# Substitutions in a minibinder against MESH1

The target is guanosine-3',5'-bis(diphosphate) 3'-pyrophosphohydrolase MESH1 from Didymodactylos carnosus.

Target sequence: MLDTAALLHDTVEDTDTTMEELEQVFGSRITCIVNELTDDKSLQKHERKQLQIQNAKSLSHDAILVRLADKIYNLRDLNRVTPAGWSEERVQEYFQWSSKIAKQIMGVNDKLDAIVKDLLSKRKCDI

Starting binder sequence: MEKFEELKKEFKKELKKSPKYTPKQDQIFDILMAILLVEVEANGKSEEEVLKQLEKLHKLFKKLGFIN

Predicted structure:
């Protein structure tokens, strides 16, 4: 059992294995959302961030809600505590990047829109 | 939602300490937390209901070997 877990540790770093386990527990709806929102880690960070902007309008209805909620969580965390080693400029860059994404996917849920708009406007991001 | 945020942060600390931790799993965790936030903020679920879902996720991650 422990040896099997060690072997699975090596294979589970394979994303496909993780997605199969997610589907078994949470079903295909949640797994599809996770697939839509998961970055291609083989790409450079700036490429991944740009793809989130480019692909924002192509997200399904459920993925749009989850993308907005993900931004809300991250922006709230940045307002609570500046991460170690981050400058204020880096925090502001994160808000600006998030604003570019939010502008494309707002209009789907009034409650989430209100929250993200408040967070972004308080940081003087165009929203 | 302060209790949810506390448990989320503790769960993420556990995840980051795991020898299996990857940036992909970190992102999957964040997406799963965002799904729970949609349940509260958009779908009217109580904090207690989403805390039960967070506990189920914690048990799943232990079963899968992502945390101890």
């Amino acid at each position: 059992m422990l040896d099997t877990a060690a072997l699975l540790h090596d294979t589970v770093e394979d994303t496909d294995t993780t997605m199969e386990e997610l589907e078994q527990v949470f079903g295909s709806r949640i797994t599809c959302i996770v697939n839509e929102l998961t970055d291609d880690k083989s790409l450079q960070k700036h490429e991944r961030k740009q793809l989130q902007i480019q692909n924002a309008k192509s997200l399904s209805h459920d993925a749009i809600l989850v993308r907005l909620a993900d931004k809300i969580y991250n922006l709230r965390d940045l307002n609570r505590v500046t991460p170690a080693g981050w400058s204020e400029e880096r925090v502001q860059e994160y808000f600006q990047w998030s604003s570019k994404i939010a502008k494309q996917i707002m209009g789907v849920n009034d409650k989430l829109d209100a929250i993200v708009k408040d967070l972004l406007s308080k940081r003087k991001c165009d929203i | 939602m302060e209790k949810f945020e506390e448990l989320k942060k503790e769960f993420k600390k556990e995840l980051k300490k795991s020898p299996k931790y990857t940036p992909k799993q970190d992102q999957i965790f964040d997406i799963l937390m965002a799904i729970l936030l949609v349940e509260v903020e958009a779908n009217g679920k109580s904090e207690e209901e989403v805390l039960k879902q967070l506990e189920k996720l914690h048990k799943l991650f232990k079963k899968l070997g992502f945390i101890n």

All structures and effects on binding are computed estimates, and none is a measured result.

## Leucine in place of Met33, lysine in place of Glu41

The binder's Met33 only grazes the target's Tyr73, while Glu41 forms a salt bridge with the target's Arg76 and packs against Leu112 and Ile115. Carrying both substitutions, the binder is predicted to attach less firmly than the starting design, which remains the current lead. Leu33 makes no lasting contact, and Lys41 puts a positive charge beside Arg76. Repulsion is a plausible cause, though the substitutions are not tested separately.

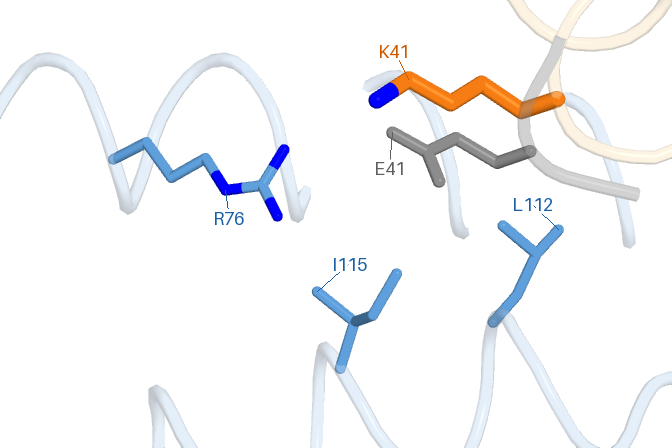
Lysine in place of Glu41 near the target's Arg76, Leu112 and Ile115, with the old side chain gray, the new one orange and target residues blue. Throughout, dashed lines are the polar contacts of just the one model drawn; the description keeps to bonds found in a majority of the models.

## Phenylalanine in place of Glu5

Glu5, in the binder's first helix, rests on the target's Tyr73 and lies near the similarly charged Asp77. Compared with the current lead, this mutant shows essentially no change in predicted affinity and is set aside. Phe5 also rests on Tyr73, but the binder shifts and its Phe4 loses that ring, perhaps offsetting any relief of repulsion.

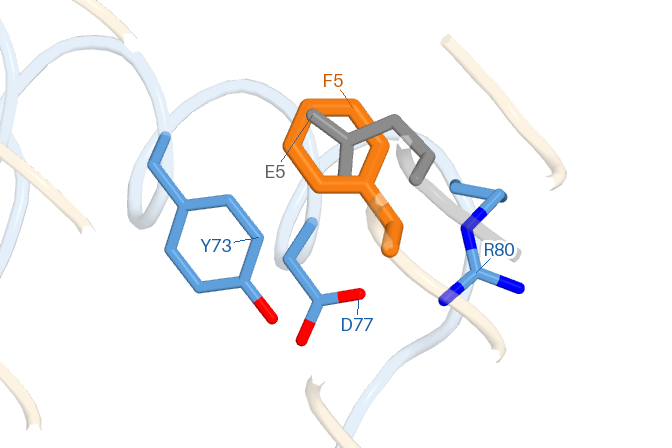
Phenylalanine in place of Glu5, with the target's Tyr73, Asp77 and Arg80.

## Lysine in place of Gln25, asparagine in place of Asp30

In the binder's second helix, Gln25 has no stable contact and Asp30 just reaches the target's Asp70. With both substitutions, the modelled complex appears more stable, and this mutant becomes the current lead. The binder repositions, with Lys25 brushing the target's Thr15 and Asn30 still brushing Asp70. Such light contacts explain little, but a less negative binder may suit the acidic groups nearby.

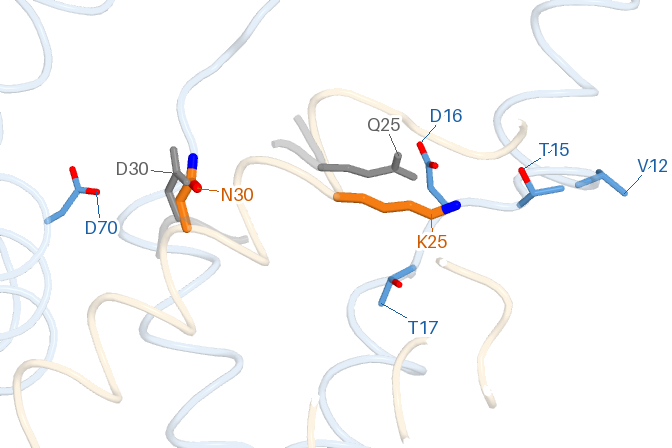
Lysine in place of Gln25 and asparagine in place of Asp30, with the target's Thr15, Asp16 and Asp70.

## Tyrosine in place of Ile31

The binder's Ile31 sits against the target's hydrophobic Val34 and Leu37. This substitution is predicted to weaken the interaction and is not kept. Tyr31 reaches the target's Asp70 and hydrogen-bonds to Arg67 and the Leu37 backbone, but the binder moves and its Glu41 loses the salt bridge to Arg76. The ring is probably too large to fit without disturbing other contacts.

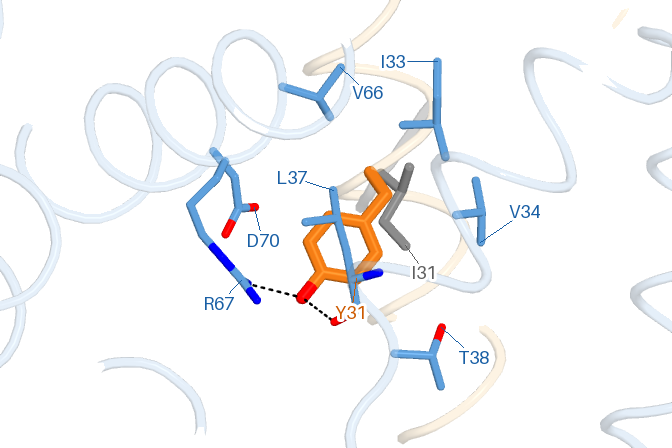
Tyrosine in place of Ile31, with the target's Val34, Leu37, Arg67 and Asp70.

## Tryptophan in place of Ala42, valine in place of Phe61

The binder's Ala42 touches the target's Leu112, while Phe61, in the third helix, has no regular partner on the target. For this mutant, predicted affinity falls, so the current lead stands. Trp42 contacts the target's Lys111 and Leu112, but the binder shifts and its Leu37 leaves the target's Ala69 and Ile72. Tryptophan may be too bulky, or Val61, which makes no lasting target contact, may support the binder's fold less well.

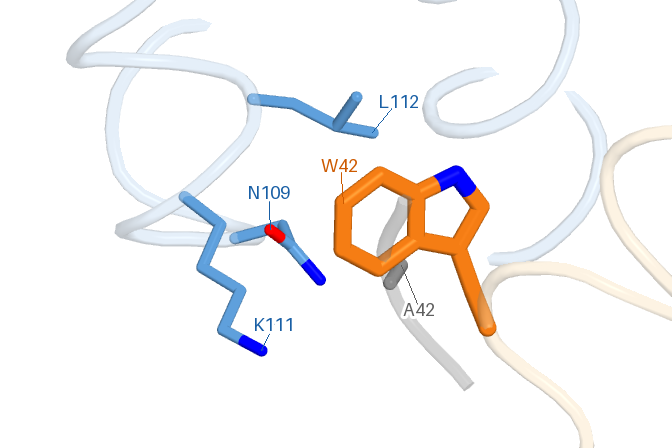
Tryptophan in place of Ala42, with the target's Asn109, Lys111 and Leu112.

## Asparagine in place of Glu41, leucine in place of Phe66

In the current lead, Glu41 pairs with the target's Arg76 and touches Ile115; the binder's Phe66, in a loop, has no steady target contact. This mutant is expected to associate far less readily and is discarded. Asn41 touches only the target's Leu112, which the binder's Ala42 loses as the binder moves, and Leu66 gains no contact. Losing the salt bridge may contribute, but either substitution could account for the large drop.

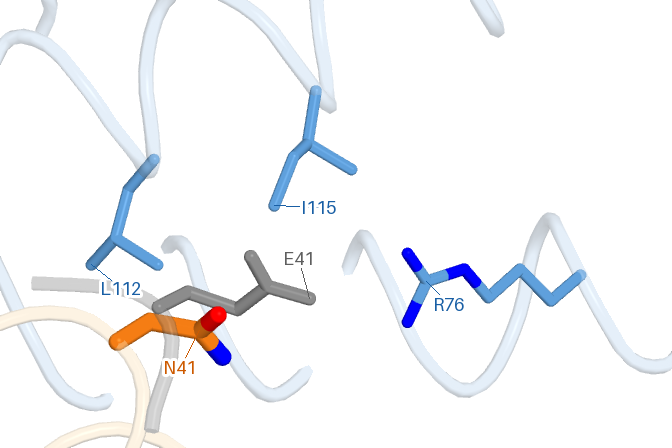
Asparagine in place of Glu41, with the target's Arg76, Leu112 and Ile115.

## Leucine in place of Ile35, aspartate in place of Glu41

The binder's Ile35 lies against the target's Val66, and Glu41 engages Arg76 and Ile115. Carrying these substitutions, the binder is predicted to attach about as firmly, and the current lead stays. Leu35 keeps Val66 and adds the target's Ile30, while Asp41 retains both partners. Some packing on the target's Ala69 and Ile72 is lost, but preserving each side chain's character seems sufficient.

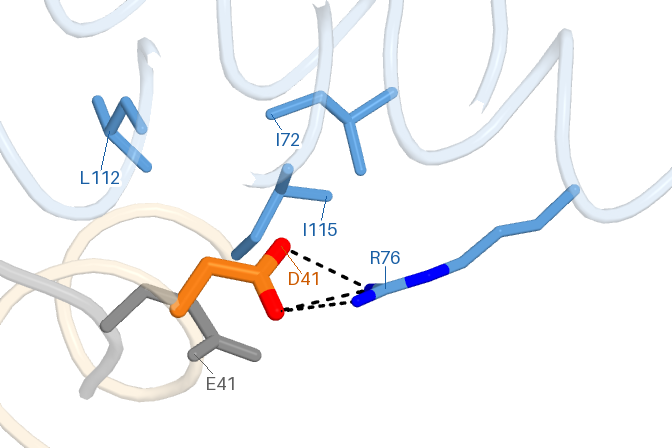
Aspartate in place of Glu41, with the target's Ile72, Arg76, Leu112 and Ile115.

## Glycine in place of Leu32

The binder's Leu32 makes only glancing contact with the target's Ile30. Against the current lead, the mutant shows a loss of predicted affinity and is dropped. Gly32 has no persistent contact. Glycine leaves less hydrophobic surface and tends to destabilize helices, so the cost may lie partly in the binder's own structure.

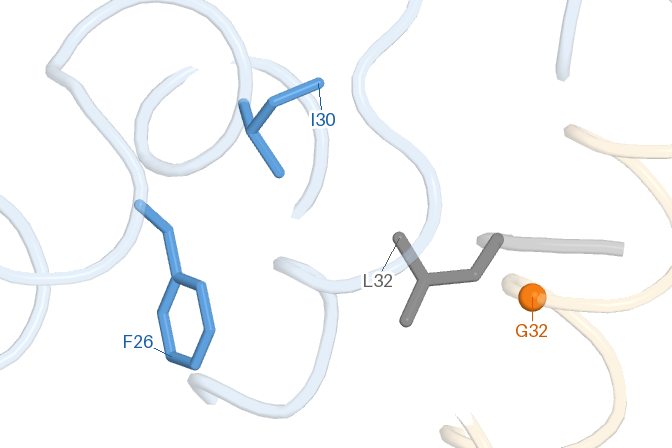
Glycine in place of Leu32, with the target's Phe26 and Ile30.

## Tyrosine in place of Leu37

The binder's Leu37 packs against the target's Ala69, Ile72 and Tyr73. With tyrosine, the computed complex appears more stable, making this mutant the current lead. Tyr37 packs on Tyr73, and the binder's Glu41 now also touches and hydrogen-bonds to that residue. Pairing two aromatic rings plausibly drives the gain, and this substitution acts alone.

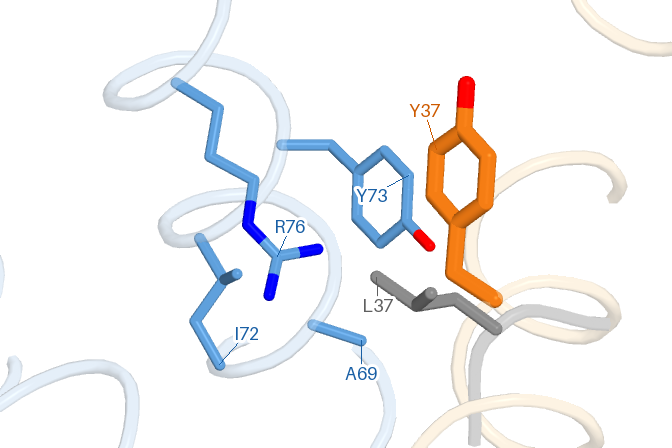
Tyrosine in place of Leu37, with the target's Ala69, Ile72, Tyr73 and Arg76.

## Asparagine in place of Pro23, tryptophan in place of Ala34

The binder's Pro23 skims the target's Lys41, and Ala34 sits against the target's Asp70. Together these substitutions are predicted to weaken the interaction greatly, and neither is kept. Asn23 still only skims Lys41, whereas Trp34 spreads over the target's Ala69, Asp70 and Tyr73. The binder shifts, and its Tyr37 loses Tyr73. Crowding by tryptophan is the likelier explanation, although it is not isolated.

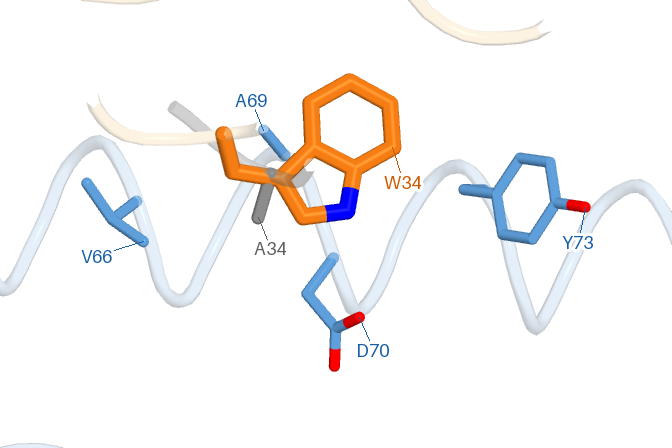
Tryptophan in place of Ala34, with the target's Val66, Ala69, Asp70 and Tyr73.

## Glutamate in place of Gln27, valine in place of Glu41

The binder's Gln27 contacts the target's Thr38, Asp39 and Lys41 and hydrogen-bonds to the Asp39 backbone. The binder's Glu41 engages the target's Tyr73, Arg76 and Ile115. Predicted affinity stays about level, and the current lead is retained. Glu27 keeps Thr38 and forms a salt bridge with Lys41, while Val41 packs on the target's Lys111 and Leu112. These contacts may compensate, suggesting that the Arg76 bridge is dispensable here.

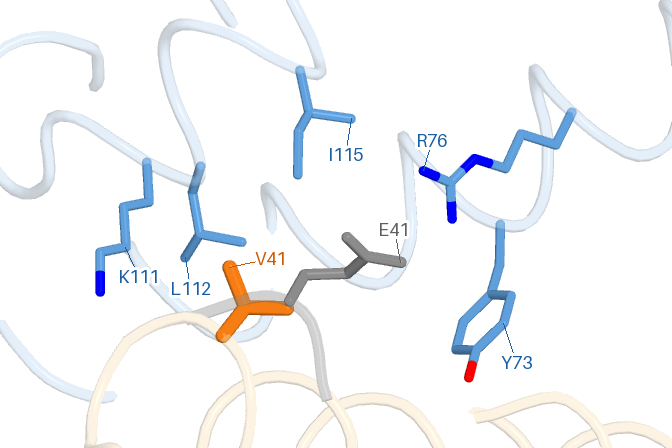
Valine in place of Glu41, with the target's Tyr73, Arg76, Lys111 and Leu112.

## Valine in place of Glu41, lysine in place of Asn43

The binder's Glu41 again starts against the target's Tyr73, Arg76 and Ile115, while Asn43 has no lasting contact. This mutant is expected to associate about as readily as the current lead and is not adopted. Val41 rests on the target's Leu112. Lys43 pairs with the target's Asp62 but also approaches Arg29, so attraction and repulsion may cancel.

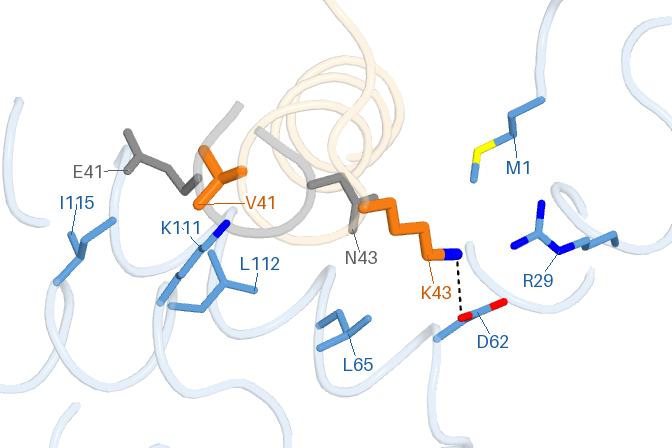
Valine in place of Glu41 and lysine in place of Asn43, with the target's Arg29, Asp62 and Leu112.

## Tyrosine in place of Lys8

Lys8, in the binder's first helix, makes no consistent target contact. Carrying tyrosine there, the binder is predicted to attach less firmly, so the lysine stays. Tyr8 reaches the target's Tyr73, but the binder shifts and both its Tyr37 and Glu41 lose that ring. The new contact seems to come at the expense of better ones.

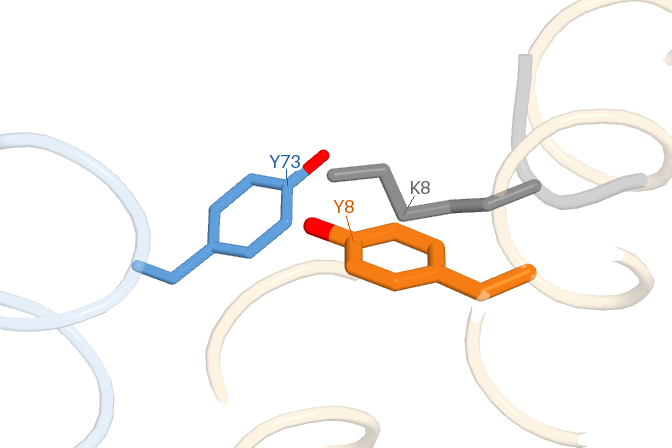
Tyrosine in place of Lys8, with the target's Tyr73.

## Glutamate in place of Pro23, valine in place of Ala42

The binder's Pro23 lightly touches the target's Lys41, and Ala42 rests on Leu112. The mutant shows a gain in predicted affinity and becomes the current lead. Glu23 forms salt bridges with the target's Lys41 and Arg48, while Val42 contacts Asn109 as well as Leu112. The binder also shifts, bringing its Glu5 and Lys8 onto the target's Tyr73. Charge pairing and a modest increase in bulk could both help, and their shares cannot be separated.

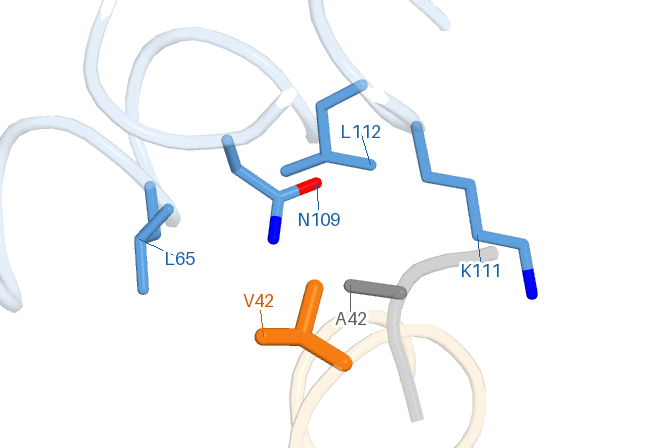
Valine in place of Ala42, with the target's Leu65, Asn109, Lys111 and Leu112.

## Tyrosine in place of Lys8, aspartate in place of Glu39

The binder's Lys8 now packs on the target's Tyr73, and Glu39 pairs with the target's Arg29. With these substitutions, the modelled complex appears less stable, and the current lead holds. Asp39 keeps the salt bridge, but Tyr8 has no steady contact and the binder's Glu5 stops packing on Tyr73. Tyrosine is the likelier cause, given its earlier result alone.

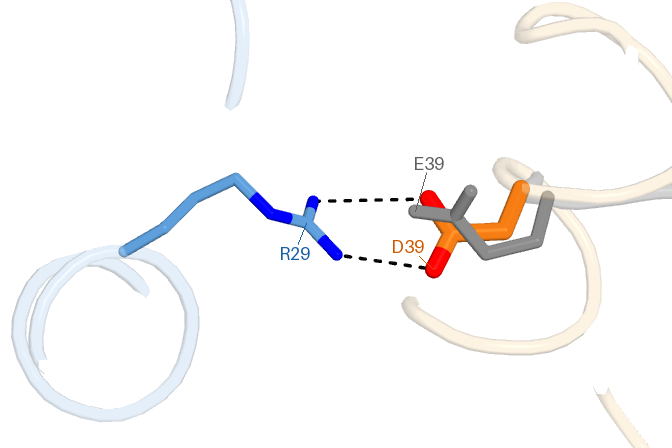
Aspartate in place of Glu39, with the target's Arg29.

## Aspartate in place of Lys24, aspartate in place of Glu39

The binder's Lys24 lies against the target's Thr38 and Lys41, and Glu39 bridges to Arg29. These substitutions are predicted to leave the interaction much as it is, and are not carried forward. The binder's Asp39 keeps its bridge, Asp24 touches only Lys41, and Glu23 trades its salt bridge with Lys41 for one with the target's Lys45. Exchanging similar partners probably costs little.

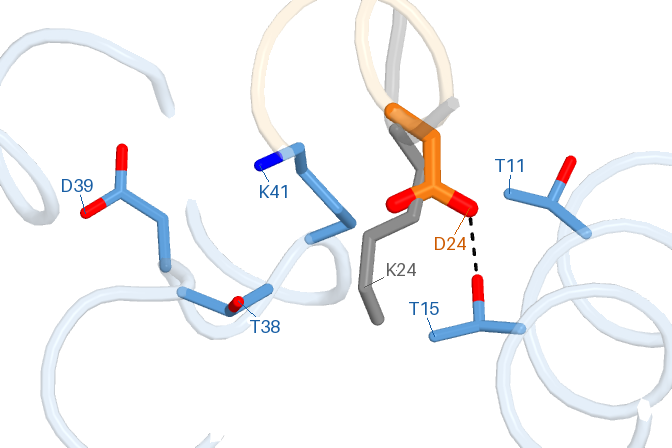
Aspartate in place of Lys24, with the target's Thr15, Thr38, Asp39 and Lys41.

## The final design

The best design overall carries glutamate in place of Pro23, lysine in place of Gln25, asparagine in place of Asp30, tyrosine in place of Leu37 and valine in place of Ala42. It is predicted to bind far better than the starting design, and its interface is modelled with confidence.

Final binder sequence: MEKFEELKKEFKKELKKSPKYTEKKDQIFNILMAILYVEVEVNGKSEEEVLKQLEKLHKLFKKLGFIN

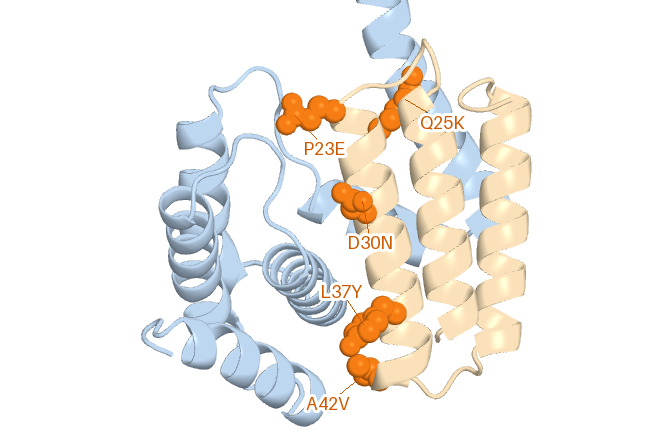
The whole final complex, with the target pale blue, the binder pale orange and the side chains that differ from the start as orange spheres.

## What this target wants from a binder

The predictions favor a second helix with a hydrophobic face. The binder's Ile28, Ile31, Leu32, Ile35 and Val38 cover the target's Leu22, Ile30, Val34, Leu37, Leu65 and Val66, while third-helix leucines 57, 60 and 64 pack around the target's Glu21, Val25 and Phe26. Binder position 37 favors tyrosine against the target's Tyr73. Position 34 seems best kept small, and valine suits position 42 beside the target's Leu112.

Around this core, the predictions favor complementary charges: an acid at binder position 23 for the target's Lys41 and Arg48, lysine at 25 for Asp14, and either acid at 39 for Arg29. A neutral residue at 30 may suit the target's Asp70, and the binder's Gln27 supplies hydrogen bonds to the target's Asp39 and Lys41. Binder position 41, whose glutamate finally pairs with the target's Lys111, also tolerates aspartate or valine in the combinations tried.

The predictions argue against tyrosine at binder positions 8 and 31 and glycine at 32. Tryptophan at 34 or 42 and lysine or asparagine at 41 are also suspect, though each appears only alongside another substitution. Added contacts from a large side chain seem to help only when the rest of the interface stays in place.